Antibody Fv variants against a Cypionkella acylphosphatase-like protein

The target is an acylphosphatase-like domain-containing protein from Cypionkella.

Target sequence: MQPETRMTAALPPDPAPDAAPLAAPEQSQRFAILGDVGAPVFAAWIARHARRLGLRGAILRHDAGRIDVVLTGLPDLLDAMALGCSLGPREVWVDRIDRAEAALQNLNEFASGGD

Starting Fv: VH: EVQLVESGGGLVQPGGSLRLSCAASGFIFRYYVMNWVRQAPGKGLEWVGEIMNIFNDYTTHYAESVKGRFTISRDDSKNSLYLQMNSLKTEDTAVYYCARPNPEEEKGVYTNRGLDPWGQGTTVTVSS VL: DIVMTQTPLSLSVTPGQPASISCKSSQSLVGIYGITLLNWVLQKPGQSPQRLIYEASNRDSGVPDRFSGSGSGTDFTLKISRVEAEDVGVYYCMQYRSAPTFGQGTKLEIK

Computed backbone of the complex, before any changes:
């Protein structure tokens, strides 16, 4: 009766780093990661995840219920980052991620330690 | 289309072993935590365990009822999830489902919406 | 583990009449941002489970609007305003604030 797949595809797409005709320009986004996210290991986890995806950025804030992260890279990789954060390490539980456009960051890497 | 298809169920004696598989398609498998859930005949649903994604080093977590006897593994190159069941007991008789978390984004908001989809299930019978 | 308790465990309804299923959790399912981490899942005869409701009250696409979920904290309700023959099956509440746990299920039958 009901469709086997529930709805519009809101899932992040596969990263496509070598698909030149389909590649979009890089974007900068700010993620507000909301939930029980205060565990200190989560900041290091976010940095490691971003670097593995080739994203640049920084953690702007980290408290018990919220992390703000700015990220720059390919749109498909930003989508993969959001998916990864939503399914983060077992020390945290992510309820929600709010994503918004951000000013383009002039960073060469993902900064560690809140720089 | 996101699909999950379980296989490998069958009849096995108590103390025996069996390995279940779940073939995944339609999504980037390596990015998802994957779950096993089972349903004994005439009973409700019971979470069995999970295996984390590539970003969490594939760590595993189990329900107490199966800890030490069941092992979840995955092969991301084959889009496949596995459940190795050892030292099987009659109470392990069930239909076994794989299930995936369903994070979705609408209007710039990304939320985790529980488990969707579920596979069709594969039946394990542990009987003398 | 968060214990989920459903009532009733069985429900027999004349077609066109309403049905109501209660679910209680042993701990609050409300996350820090006020989101309630509860699914309602339907398993129709011979089929695998399918999600009906997420966040306690949001219907999945394709789910008829005669289904409604409500509640917060630890007390939740699924209502069917007018039961139809296609609604038969077993309804589970499931929390996903932690490792998922399920209520015992409510079997809905047509009288």

All structures and binding outcomes described here are computational predictions, and none has been measured.

The first candidate swaps L: leucine 37 to tyrosine in CDR-L1 (H: and L: mark the binder's heavy and light chains, each numbered sequentially; target residues have no prefix). This is expected to help greatly. L:Leu37 only grazes Trp93 and Asp95 on a target strand, whereas the tyrosine lies against Trp93 and hydrogen-bonds to both. The pose shifts, and L:Tyr33 gains contacts with Gly35, Gly65 and Asp95. The ring probably covers surface that leucine cannot reach. This becomes the best design so far.

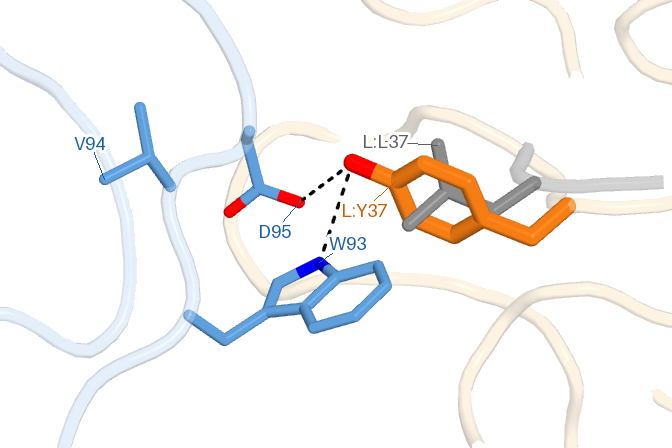
L: leucine 37 to tyrosine, with the old side chain in gray, the new one in orange, and target Trp93, Val94 and Asp95 in blue. These views use one predicted model apiece and draw its polar contacts as dashes; the discussion ignores those that don't recur across predictions.

Changing H: tyrosine 32 to asparagine in CDR-H1 is expected to hurt badly. The tyrosine rests on Leu83 in a target helix, while asparagine scarcely reaches Leu83 or Leu87. A short polar side chain seems a poor partner for this hydrophobic patch, and the tyrosine stays.

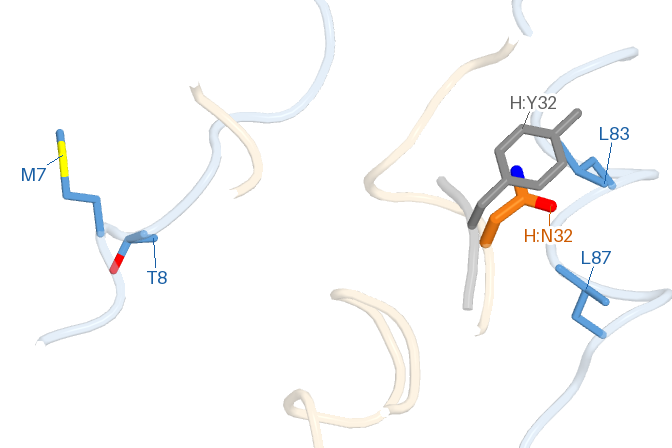
H: tyrosine 32 to asparagine, beside target Leu83 and Leu87.

Swapping L: isoleucine 32 to serine in CDR-L1 is expected to make little difference. Isoleucine sits against Gly35, and serine instead hydrogen-bonds to Asp36, which also gains a salt bridge with L:Arg97. The polar contacts may offset the lost packing. The swap is not kept.

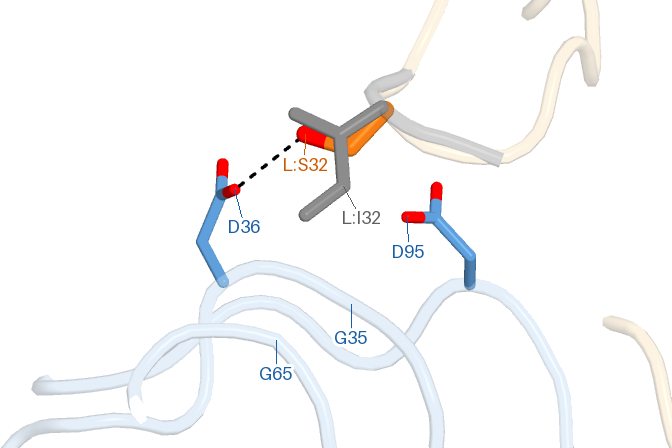
L: isoleucine 32 to serine, near target Gly35, Asp36, Gly65 and Asp95.

The next candidate changes H: tyrosine 31 to serine in CDR-H1, which is expected to hurt considerably. Tyrosine spans Ala80 and Leu83 on the helix, but serine reaches only Leu83. As at the neighbouring position, a large side chain appears necessary to cover this nonpolar face, and the tyrosine is retained.

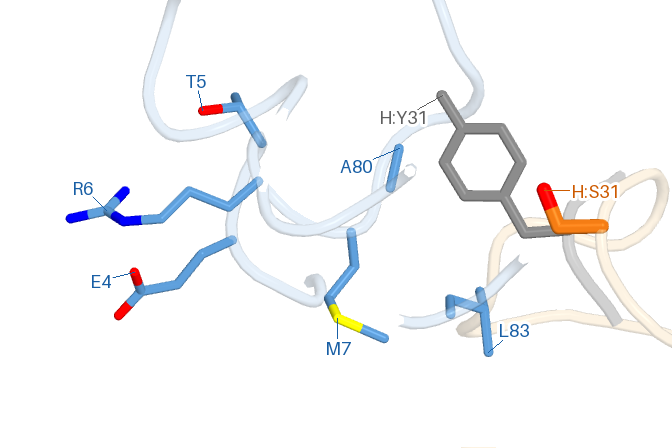
H: tyrosine 31 to serine, with target Ala80, Leu83 and residues Glu4 to Met7.

Together, H: isoleucine 28 to glutamine in CDR-H1 and H: asparagine 56 to leucine in CDR-H2 are expected to hurt severely. H:Ile28 has no consistent target contact, while H:Asn56 lies against Trp45 and hydrogen-bonds to it and to the Leu87 backbone. A leucine side chain cannot make those bonds, which may matter. However, the candidate cannot be placed reliably on the target, and neither swap is tested alone. Both are dropped.

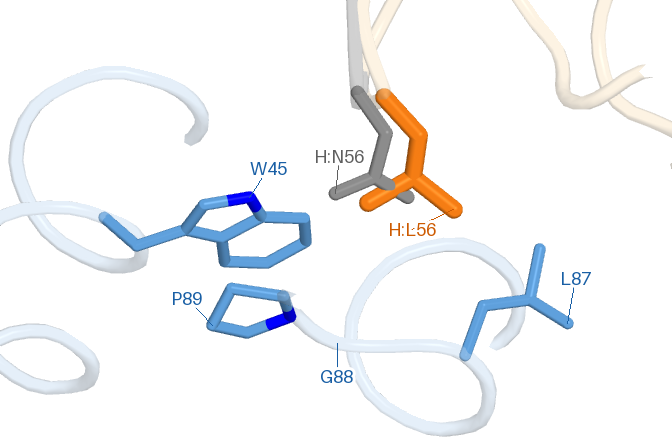
H: asparagine 56 to leucine, near target Trp45, Leu87, Gly88 and Pro89.

In CDR-H3, H: tyrosine 110 to tryptophan is expected to be roughly neutral. Both rings contact Ala82, Leu83 and Ile97, and the backbone hydrogen bond with Ile97 persists. Tryptophan exchanges a contact with Ser86 for one with Arg99. The site seems to accept extra bulk without rewarding it, and the best design so far is unchanged.

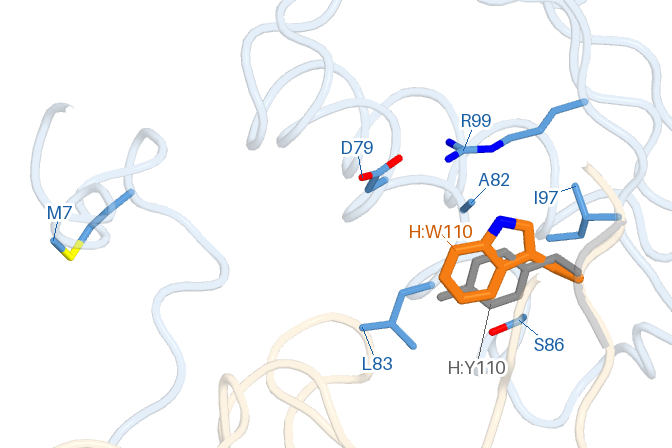
H: tyrosine 110 to tryptophan, among target Ala82, Leu83, Ser86, Ile97 and Arg99.

Pairing L: tyrosine 37 to glutamate with L: arginine 97 to proline in CDR-L3 is expected to hurt. Both new residues still touch Trp93, but glutamate loses the tyrosine's hydrogen bonds and brings a negative charge close to Asp36 and Asp95. Removing the arginine also takes away a positive charge. Repulsion is a plausible cause, although the two swaps cannot be separated here. Neither is kept.

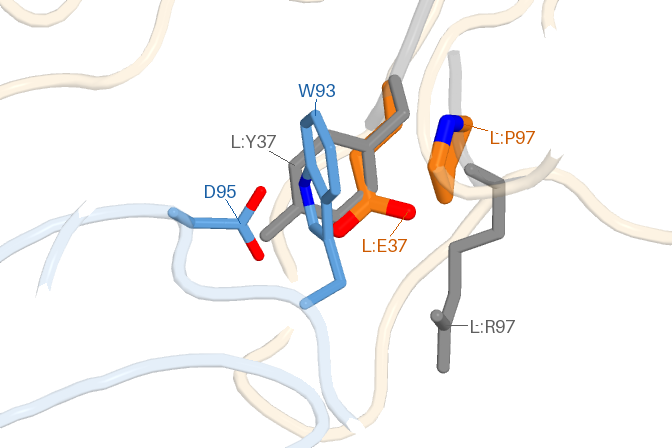
L: tyrosine 37 to glutamate and L: arginine 97 to proline, by target Trp93 and Asp95, with the old binder laid onto the new pose.

On its own, L: arginine 97 to valine is expected to hurt greatly. Arginine lies against Trp93, whereas the short, branched valine hardly meets it. The pose moves, and H:Asn56 loses its bond to the Leu87 backbone. Contact with Trp93 may matter more than charge, since the proline-bearing candidate keeps that contact and suffers less. The arginine remains.

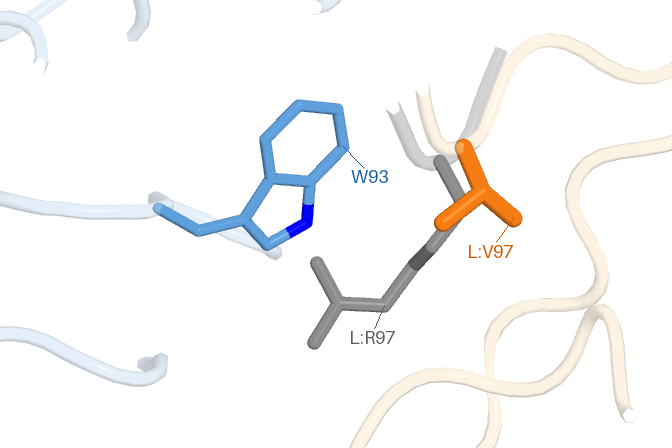
L: arginine 97 to valine, next to target Trp93.

Another candidate combines L: glycine 31 to asparagine in CDR-L1 with L: tyrosine 96 to tryptophan in CDR-L3, and the pair is expected to hurt badly. The original residues only brush Asp95 and Trp93, respectively. No dependable pose emerges for the variant, so contacts do not explain the loss. Larger side chains might disturb the loops themselves. Both swaps are set aside.

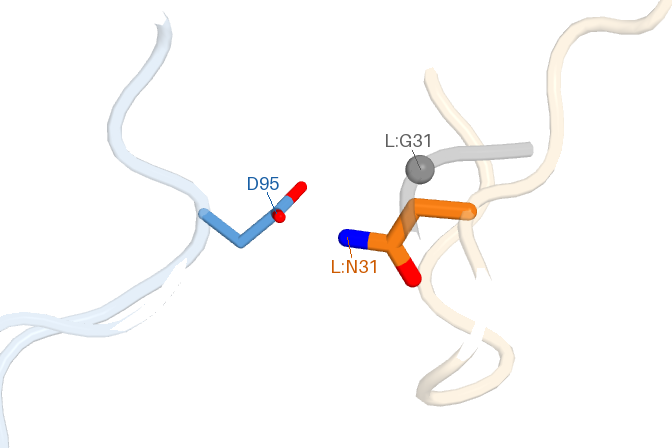
L: glycine 31 to asparagine, near target Asp95, with the variant laid onto the earlier design's pose.

Little change is expected from L: tyrosine 37 to phenylalanine. Phenylalanine gives up both side-chain hydrogen bonds but packs against Trp93 and Asp95, while the backbones of L:Ile32 and L:Tyr33 now bond to Asp95. This suggests that the ring supplies most of the advantage over leucine, or that the backbone compensates for the missing hydroxyl. Tyrosine is carried forward.

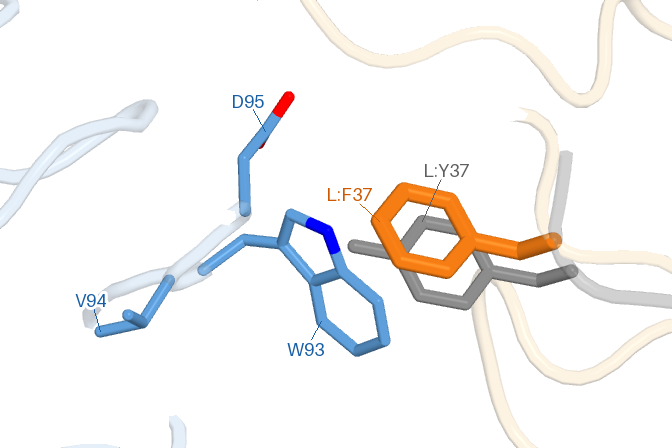
L: tyrosine 37 to phenylalanine, against target Trp93, Val94 and Asp95.

Swapping L: alanine 99 to asparagine in CDR-L3 is expected to help. Alanine makes no lasting contact, whereas asparagine hydrogen-bonds to Arg90 in a target loop, and H:Asn56 gains contact with the adjacent Pro89. The longer amide probably supplies an acceptor within reach of the arginine. This candidate becomes the best design so far.

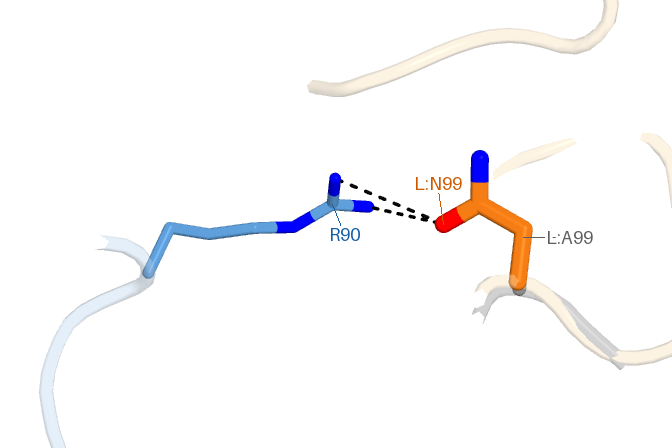
L: alanine 99 to asparagine, beside target Arg90.

Two CDR-H3 swaps, H: proline 101 to isoleucine and H: tyrosine 110 to leucine, are jointly expected to help. Isoleucine touches Leu87 less than proline does, but H:Val33 now meets that residue and H:Phe55 gains packing against Trp45. H:Leu110 keeps the Ala82 contact and the backbone bond with Ile97, while trading Leu83 and Arg99 for side-chain contacts with Ser86 and Ile97. The heavy chain may settle better around the helix, though neither swap can be credited alone. Both are carried forward.

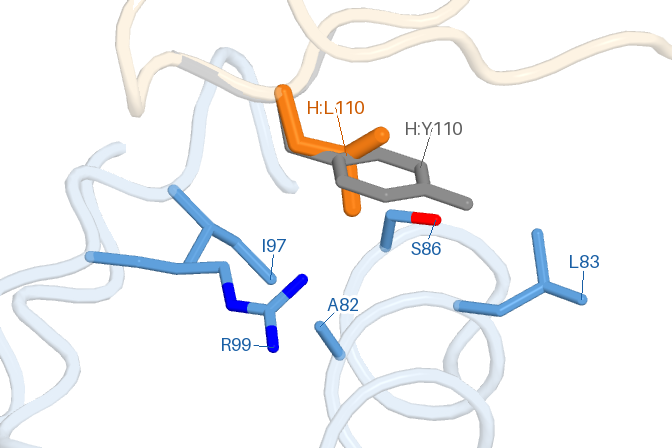
H: tyrosine 110 to leucine, among target Ala82, Leu83, Ser86, Ile97 and Arg99.

Changing L: tyrosine 33 to alanine in CDR-L1 is expected neither to help nor to hurt appreciably. Tyrosine contacts Leu34, Gly35 and Asp95 and bonds to the Gly65 backbone. Alanine sits against Asp95 and Arg96, and both its backbone and that of L:Ile32 bond to Asp95. These contacts apparently make up for the missing ring. The swap is not adopted.

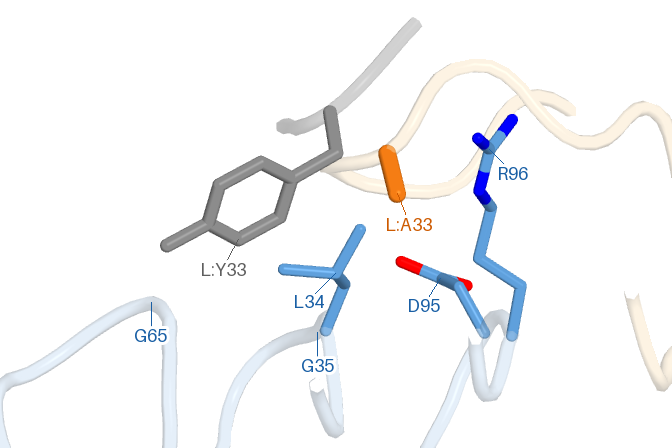
L: tyrosine 33 to alanine, with target Leu34, Gly35, Gly65, Asp95 and Arg96.

Combining H: valine 109 to tyrosine in CDR-H3 with L: tyrosine 33 to aspartate is expected to hurt severely. H:Tyr109 keeps the valine's contact with Arg96 and adds Asp98. L:Asp33 replaces the ring's contacts with a salt bridge to Arg96, and the pose shifts. Because alanine is tolerated, losing the ring is an unlikely explanation by itself. Negative charge near Asp95 or added bulk at H:109 could be responsible, and neither swap is kept.

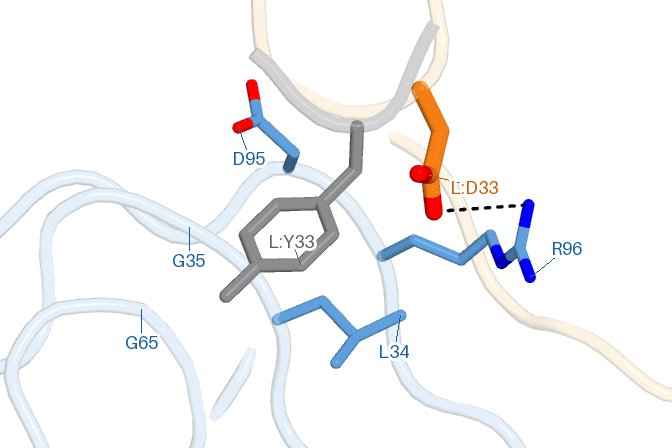
L: tyrosine 33 to aspartate, with target Leu34, Gly35, Gly65, Asp95 and Arg96.

The best design overall carries L: leucine 37 to tyrosine, L: alanine 99 to asparagine, H: proline 101 to isoleucine and H: tyrosine 110 to leucine. It is predicted to bind far better than the starting Fv, and its interface is modelled with confidence.

Final Fv: VH: EVQLVESGGGLVQPGGSLRLSCAASGFIFRYYVMNWVRQAPGKGLEWVGEIMNIFNDYTTHYAESVKGRFTISRDDSKNSLYLQMNSLKTEDTAVYYCARINPEEEKGVLTNRGLDPWGQGTTVTVSS VL: DIVMTQTPLSLSVTPGQPASISCKSSQSLVGIYGITYLNWVLQKPGQSPQRLIYEASNRDSGVPDRFSGSGSGTDFTLKISRVEAEDVGVYYCMQYRSNPTFGQGTKLEIK

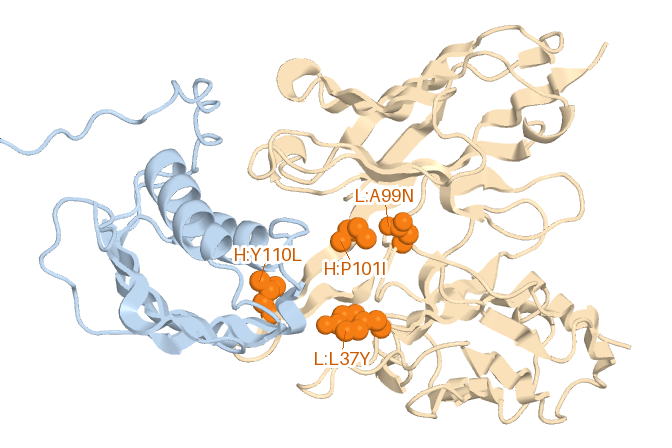
The whole final complex, with the target in pale blue, the binder in pale orange and the side chains that differ from the start as orange spheres.

Against this target, the predictions favor covering two patches. The helical face around Ala80 and Leu83 prefers tyrosines at H:31 and H:32 to small polar residues. Trp93 is best served by an aromatic ring at L:37 and the long side chain of L:Arg97. Nearby, Arg90 favors a hydrogen-bonding partner at L:99, alongside H:Glu50 and H:His61.

The favored model also holds H:Phe55 and H:Asn56 at Trp45, pairs the CDR-H3 backbone with Ile97 and Arg99, and forms a salt bridge from H:Glu105 to Arg99. H:110 accepts several large hydrophobic side chains, with leucine doing best in combination with H:Ile101, while L:32 and L:33 each tolerate a small residue. The predictions argue against shortening the side chains on the two main patches. Less certainly, because the evidence comes from paired swaps, they also argue against acidic residues near Asp36 and Asp95, a nonpolar residue at H:56, and extra bulk at L:31, L:96 or H:109.